# Shaping a minibinder against GrdX

The starting design was an 89-residue minibinder that laid two helices, joined by a short loop, against the GrdX protein from Bacillota.

Target sequence: MIITNNNKVHEKYKNDYKIYYKECSFREILLYVRDRVHEGYVLLTHPLSSSIKPNETPYKSVLISDYKKILDYKSLMIIENAIITYDKFKKDKDYTIELTDRIIEDFKIVDLSIIQNALS

Starting binder: MSESEYEVELAVEQMENLKRALLRLLDGGLMSRSRIYRLVKYIAKAFDEYIEEIVEFMEENGDELAEEFEEYLLSNLDAFEDEIYRHLR

Modelled complex:
Amino acid sequence: MIITNNNKVHEKYKNDYKIYYKECSFREILLYVRDRVHEGYVLLTHPLSSSIKPNETPYKSVLISDYKKILDYKSLMIIENAIITYDKFKKDKDYTIELTDRIIEDFKIVDLSIIQNALS
Amino acid sequence: MSESEYEVELAVEQMENLKRALLRLLDGGLMSRSRIYRLVKYIAKAFDEYIEEIVEFMEENGDELAEEFEEYLLSNLDAFEDEIYRHLR
């Protein structure tokens, strides 16, 4: 199952994988993934992989299992530490205002490339 | 693993993941050479700032390895840039 805020990931994989897609922040993706891990889903990718700083890009895609376990402690530690790390290195600010629209679109494509590698 | 080692390893892993993604886009023709070049310049500058922030956290916490970790991170960033620039030539 793919958890993403990236419309290019959604359009690419909507017919091949179970997807949760929402136009939301990077941090909101992390919180949604955390809640799924608490329900018993397992992380298949690191939730901060592909970030420069943990919040440098607005786009995040995370791969989780389609199956549940009672609670995967490894996944729980990874997602909770990811949220702590994200908050420690707060974005600042208005990187999106300082980024050109081209760089923002380029990060969508980079995020898609990274999730494609995880799916292969 | 110490908190400092975790932060350093995460940053290096992020560099490696971004490098693989950018090379895939370049080799697959999915992004032009000029777009890759522009994006790498942005990423390298952002990583340089990120490394500075990691080192500042280490120094504030009295971590005596801050300089060694900085050298390690900067060396990895140089290798990241060098590898991608070689593919752009």
């Amino acid at each position: 199952m793919i958890i993403t805020n990236n419309n290019k990931v959604h359009e690419k994989y909507k017919n091949d994988y179970k997807i949760y897609y929402k136009e939301c922040s990077f941090r909101e993706i992390l919180l949604y993934v955390r809640d799924r891990v608490h329900e018993g889903y397992v992380l298949l990718t690191h939730p901060l992989s592909s970030s420069i700083k943990p919040n440098e890009t607005p786009y995040k895609s995370v791969l989780i299992s389609d199956y549940k376990k009672i609670l995967d402690y490894k996944s729980l530690m990874i997602i909770e530490n990811a949220i702590i790390t994200y908050d420690k290195f707060k974005k600042d600010k208005d990187y999106t205002i300082e980024l050109t629209d081209r760089i923002i679109e380029d990060f969508k494509i980079v995020d898609l490339s990274i999730i494609q590698n995880a799916l292969s | 693993m110490s908190e400092s080692e975790y932060e350093v390893e995460l940053a290096v892993e992020q560099m490696e993941n971004l490098k693989r993604a950018l090379l895939r886009l370049l080799d697959g023709g999915l992004m032009s050479r000029s777009r890759i070049y522009r994006l790498v310049k942005y990423i390298a500058k952002a990583f340089d700032e990120y490394i500075e922030e990691i080192v500042e956290f280490m120094e504030e916490n009295g971590d005596e390895l801050a300089e060694e970790f900085e050298e390690y991170l900067l060396s990895n960033l140089d290798a990241f840039e060098d590898e991608i620039y070689r593919h752009l030539r």

Helix 1 reached from the target's Lys88, past Leu48 and Ser51, to Val110 and Ser113. Helix 2 ran back over the target's Asp106, Phe107, Ile52 and Phe89. All structures and binding effects here were computed from modelled interfaces, and none was measured. Each variant was compared with the baseline, the best design up to that point.

## The loop and helix 1

L30V was predicted to strengthen binding. In the binder's loop, Leu30 had made no persistent contact, whereas valine grazed the target's Ile109. Elsewhere, binder Glu7 gained a hydrogen bond to target Thr85, and binder Leu39 left target Phe107. These small shifts did not clearly explain the gain. The variant became the baseline.

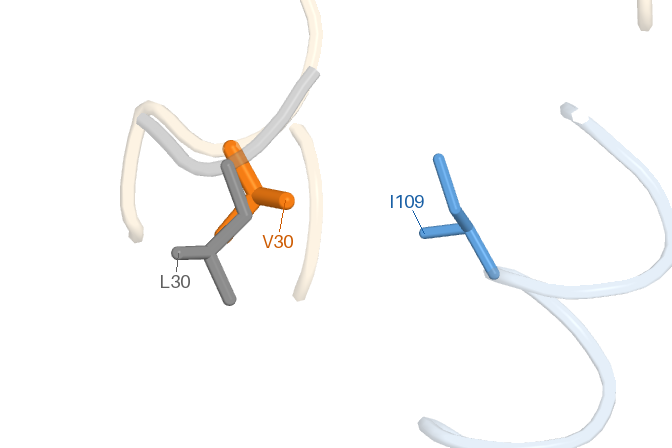
L30V beside target Ile109, with the old side chain in gray, the new one in orange and target residues in blue. Each close-up shows one of several predicted models, with close polar atoms joined by dashes; the description keeps to bonds found in a majority of the models.

With Y6V/L25P/R38K, predicted binding fell sharply, and the binder could not be placed reliably. Its Tyr6 had rested on the target's Asn81, Leu25 had covered Ile109, Val110 and Ser113, and Arg38 had paired with Asp106. Proline disrupts helices, making L25P a plausible culprit, though it was not tested alone.

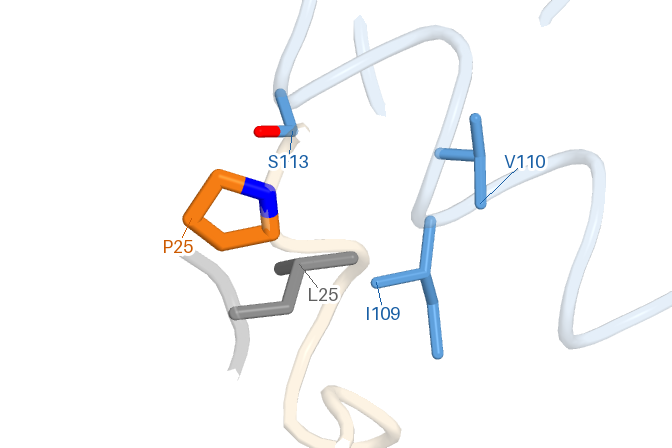
L25P laid onto the earlier pose, near target Ile109, Val110 and Ser113.

A21L/L25E was predicted to destabilize the complex severely. Leucine at binder position 21 spread from the target's Ile114 onto Val110 and Ser113. Glutamate at 25 hydrogen-bonded to Ser113 but gave up the packing on Ile109 and Val110. A charge beside that nonpolar patch may have been costly, as may the extra bulk at 21.

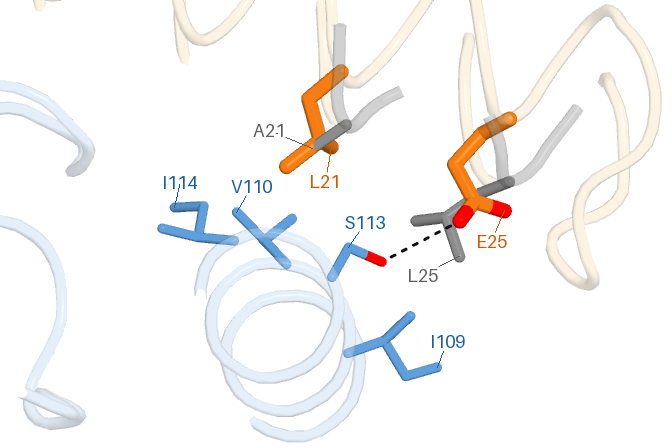
A21L/L25E with target Ile109, Val110, Ser113 and Ile114.

E7T left predicted binding essentially unchanged. The binder lost a salt bridge to the target's Lys88 and the hydrogen bond to Thr85, while threonine still touched Phe89. Those polar links were apparently dispensable, or offset by new contacts such as a hydrogen bond from binder Tyr6 to target His46. The baseline kept Glu7.

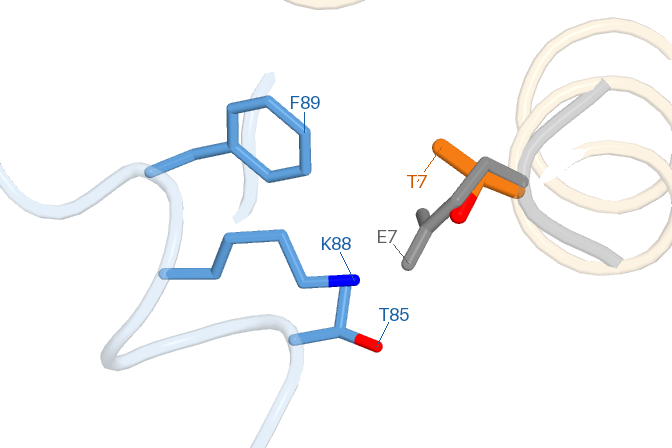
E7T facing target Thr85, Lys88 and Phe89.

## Helix 2 and the surface beneath it

L39A/E49D was predicted to weaken binding greatly. Binder Leu39 had lain against the target's Asp106, and Glu49 had brushed Lys53. Neither shorter replacement held a contact, and the binder shifted its pose. Removing the leucine's bulk may have unseated helix 2, although the edits were not separated.

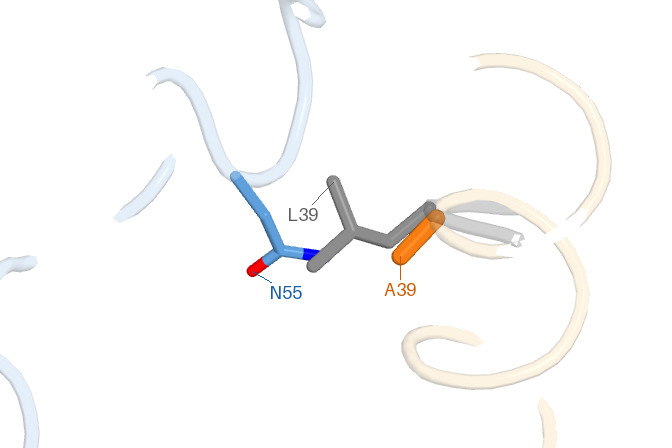
L39A near target Asn55, with the old binder laid onto the new pose.

Y50I also brought a large drop in predicted binding, leaving no dependable model of the complex. The binder's tyrosine had spanned the target's Ile52, Lys53 and Phe89. Isoleucine is hydrophobic too, but it probably lacked the reach and flat face needed to join those residues.

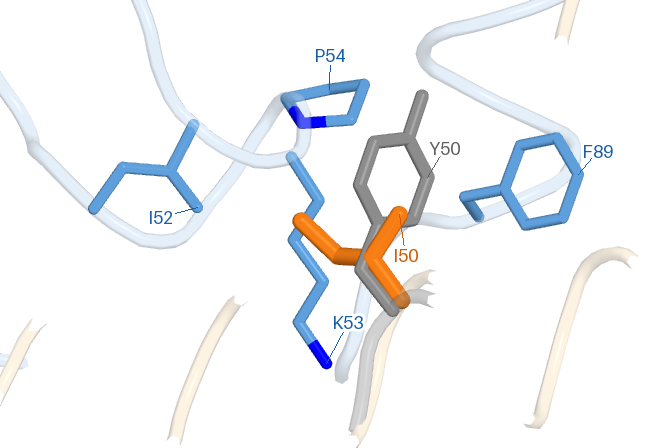
Y50I laid onto the earlier pose, with target Ile52, Lys53, Pro54 and Phe89.

For R35L, predicted binding was much reduced. Leucine still touched the target's Asp106 but could not replace the arginine's salt bridge, and binder Arg38 lost its packing on target Arg102. This single edit suggested that the acidic side chain needed a positive partner here.

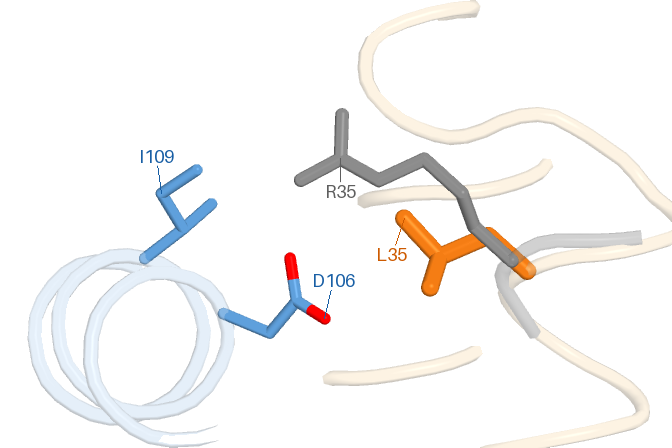
R35L beside target Asp106 and Ile109.

E7Y/Y42W was predicted to stabilize the complex. Tyrosine at binder position 7 replaced the polar links with packing across the target's Thr85, Lys88 and Phe89. Tryptophan at 42 gave up a hydrogen bond to the target's Glu56 but packed against it, kept Leu99, Ile103 and Phe107, and reached Ile52. Binder Leu39 also regained Phe107. Broader rings plausibly suited both surfaces, though neither edit could be credited alone. Both entered the baseline.

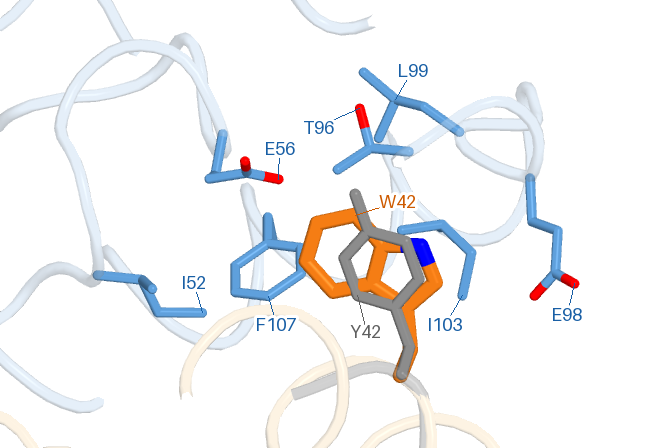
Y42W among target Ile52, Glu56, Leu99, Ile103 and Phe107.

## Along the target's loops and C-terminal helix

L22W was predicted to destabilize the complex substantially. Binder Leu22 had only skimmed the target's Val110, and tryptophan pressed more fully against it. However, binder Ala46 lost target Ile52, and binder Arg35 approached the like-charged Arg102 of the target. The large ring may have disturbed how the two helices sat, so more local contact did not mean a better fit.

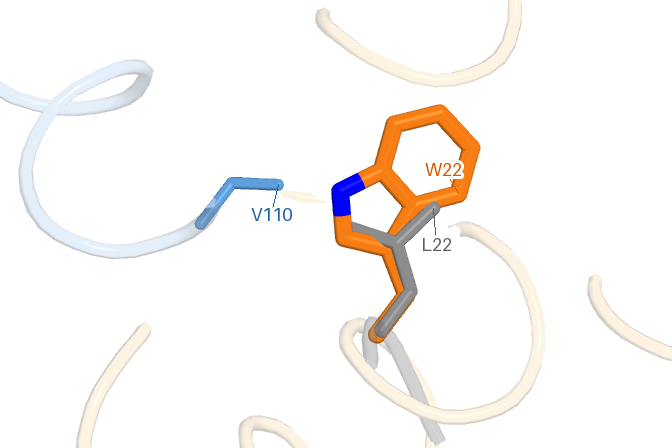
L22W against target Val110.

Predicted binding improved with E13M/Q14V/M58A. Methionine at binder position 13 reached the target's His46, where glutamate had made no lasting contact. Valine at 14 traded glutamine's hydrogen bonds to the backbone of Leu48 and Ser51 for packing on Ser50 and Ser51. Position 58 stayed off the interface. Binder Leu18 also settled onto target Ser50, and binder Glu49 engaged target Thr96 and Ile97. Closer nonpolar packing may have outweighed the lost hydrogen bonds. All three edits were carried forward.

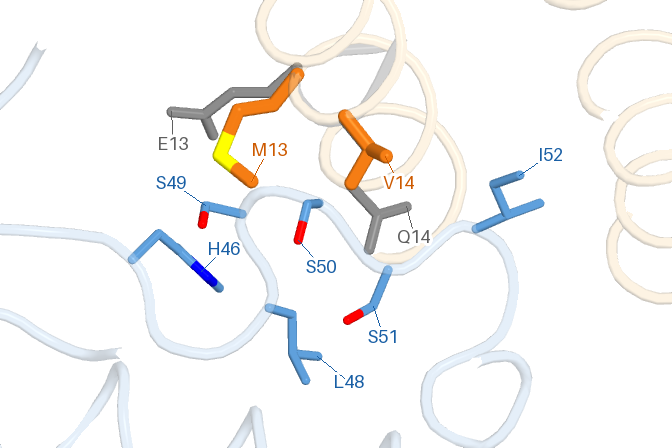
E13M/Q14V along the target loop containing His46, Leu48, Ser50 and Ser51.

L39K/E49N sharply reduced predicted binding, and no trustworthy pose emerged. Binder Leu39 had packed on the target's Asp106 and Phe107, while Glu49 had paired with Lys53 and hydrogen-bonded to Thr96 and the Ile97 backbone. The variant put a charge where an aromatic ring had been covered and removed a salt bridge, and either could have mattered.

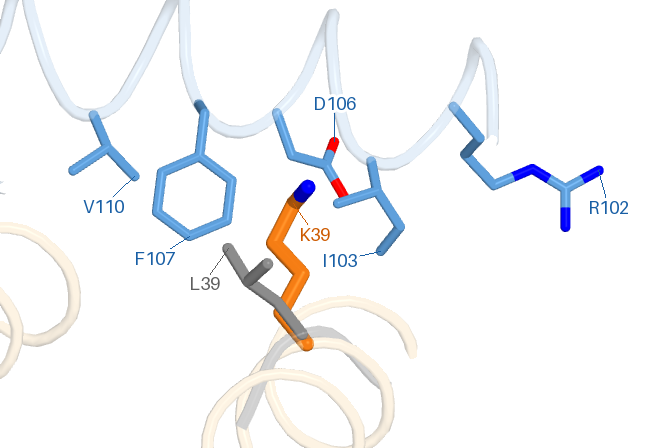
L39K laid onto the earlier pose, near target Ile103, Asp106, Phe107 and Val110.

L25I/E53D was predicted to strengthen binding. Isoleucine kept the same contacts as leucine with the target's Ile109, Val110 and Ser113, preserving the hydrophobic cover that proline and glutamate would have compromised. At binder position 53, aspartate lost the salt bridge to the target's Lys53 and lay against Phe89. Binder Ala21 and Arg24 gained packing on target Ser113, and Arg24 hydrogen-bonded to Ser120. The gain may have come from this subtle reseating, and the pair joined the baseline.

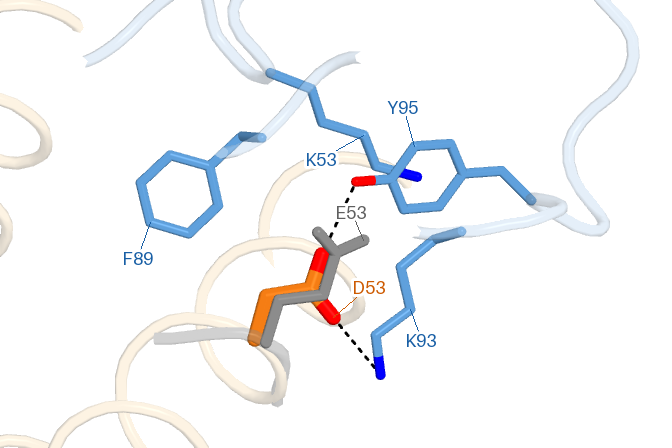
E53D near target Lys53, Phe89, Lys93 and Tyr95.

## The rim and the inner face of helix 1

D27R/K45R made no appreciable difference to predicted binding. Binder position 27 had no stable contact with either side chain, and arginine at 45 lost the lysine's packing on the target's Ile97. That contact appeared to contribute little. The baseline stood.

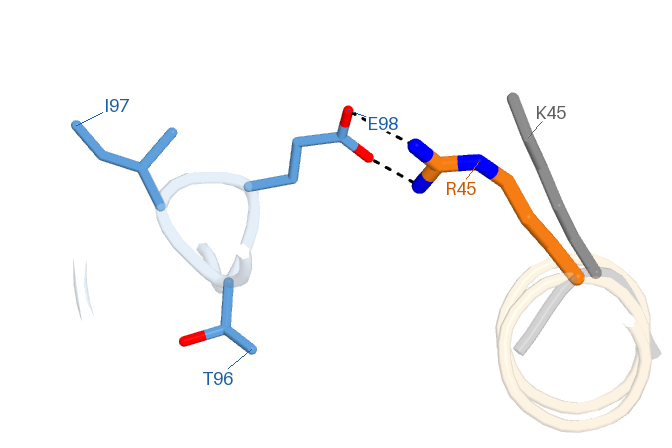
K45R near target Thr96, Ile97 and Glu98.

Predicted binding was about the same after R20G. The binder lost a backbone hydrogen bond to the target's Asn117, while its Arg24 exchanged packing on Ser113 and Gln116 for hydrogen bonds to Ser113. That rearrangement may have compensated. The edit was not kept.

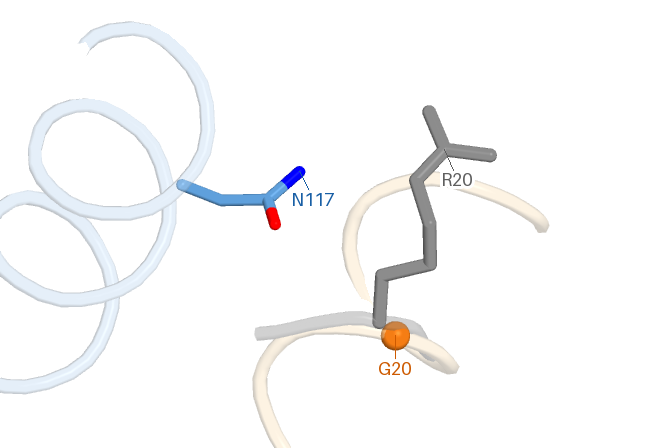
R20G beside target Asn117.

L18Q was predicted to weaken binding. Binder Leu18 had packed on the target's Ser50 and Ile52. Glutamine kept Ile52 and hydrogen-bonded to the Ser50 backbone, but binder Val14 lost its packing on Ser50, and binder Asn17 lost a hydrogen bond to target Ser49. A polar group seemed a poor exchange for leucine here.

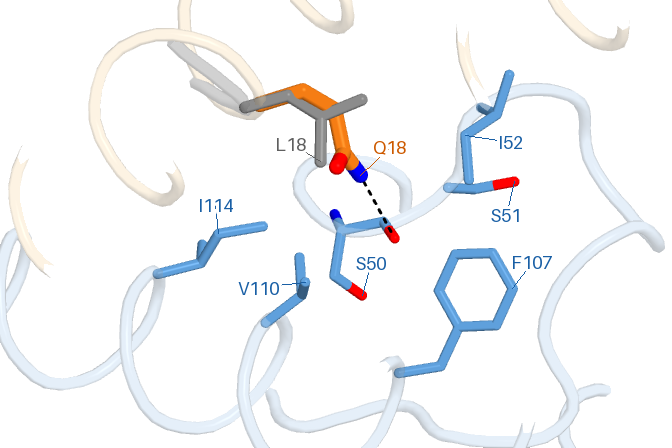
L18Q with target Ser50, Ser51, Ile52 and Phe107.

L18S/L39K was predicted to weaken binding drastically, and the binder's position became uncertain. The edits removed the leucines that had covered the target's Ser50 and Ile52 from helix 1, and Asp106 and Phe107 from helix 2. The loss fitted a need for nonpolar packing at these sites, without showing which mattered more.

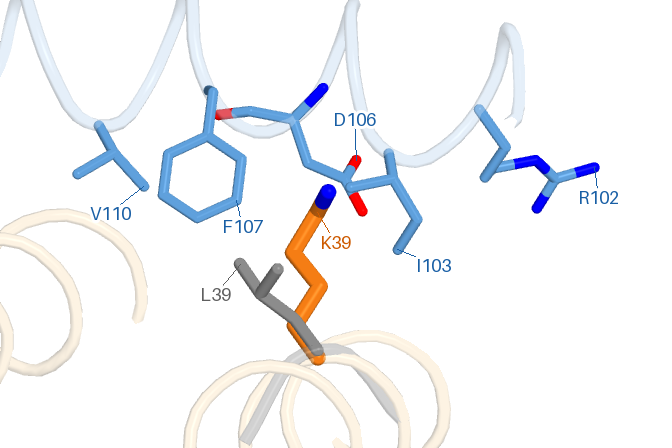
L39K laid onto the earlier pose, facing target Ile103, Asp106 and Phe107.

With A21Y, predicted binding was reduced. Tyrosine kept the alanine's packing on the target's Ser113 and Ile114 and reached Asn117, but the backbone hydrogen bond to Ser113 disappeared. Binder Leu10, Asn17 and Arg24 lost packing on target Leu48, Ser49 and Ser113, respectively. Together with the earlier leucine variant, this suggested that bulk at 21 hindered the close approach of helix 1.

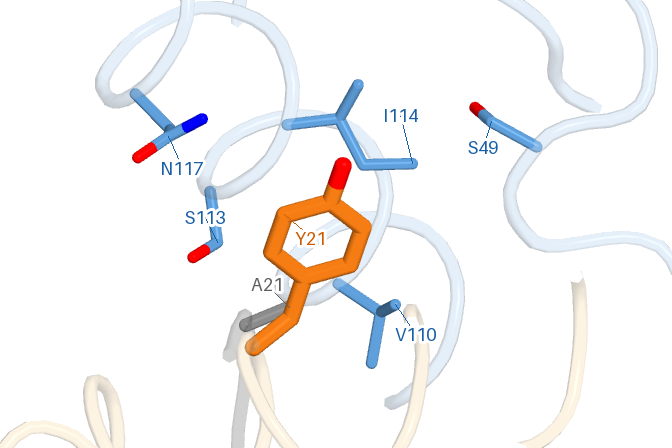
A21Y among target Ser49, Val110, Ser113, Ile114 and Asn117.

## What GrdX asks of a binder

The best design carried E7Y/E13M/Q14V/L25I/L30V/Y42W/E53D/M58A. Its interface was modelled with confidence, and its predicted binding was far stronger than that of the starting design.

Final binder: MSESEYYVELAVMVMENLKRALLRILDGGVMSRSRIYRLVKWIAKAFDEYIEDIVEFAEENGDELAEEFEEYLLSNLDAFEDEIYRHLR

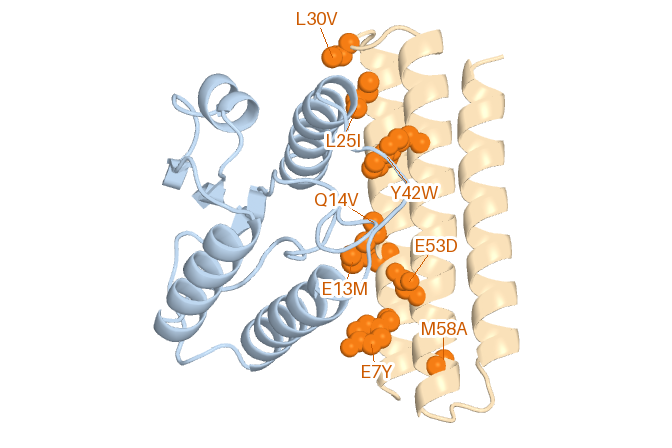
The final complex, with the target in pale blue, the binder in pale orange and the side chains changed from the start as orange spheres.

The predictions favored a largely nonpolar interface with a well-placed charge. Single edits gave the clearest support to an aromatic residue at binder position 50 across the target's Ile52, Lys53 and Phe89, and to arginine at 35 against Asp106. They also favored leucine at 18 over Ser50 and Ile52, a small residue at 21 against Ser113 and Ile114, and valine at 30 near Ile109.

Combined edits gave less direct support to aliphatic side chains at binder positions 25 and 39, covering the target's Val110 and Phe107, and to glutamate at 49 beside Lys53. They also favored broad rings at 7 and 42, and nonpolar residues at 13 and 14 along the His46 to Ser51 loop.

Binder positions 20, 27 and 45 tolerated the changes tried. The predictions argued against bulky residues at 21, tryptophan at 22, and polar, charged or helix-breaking replacements at 18, 25 and 39, even where these offered a new hydrogen bond.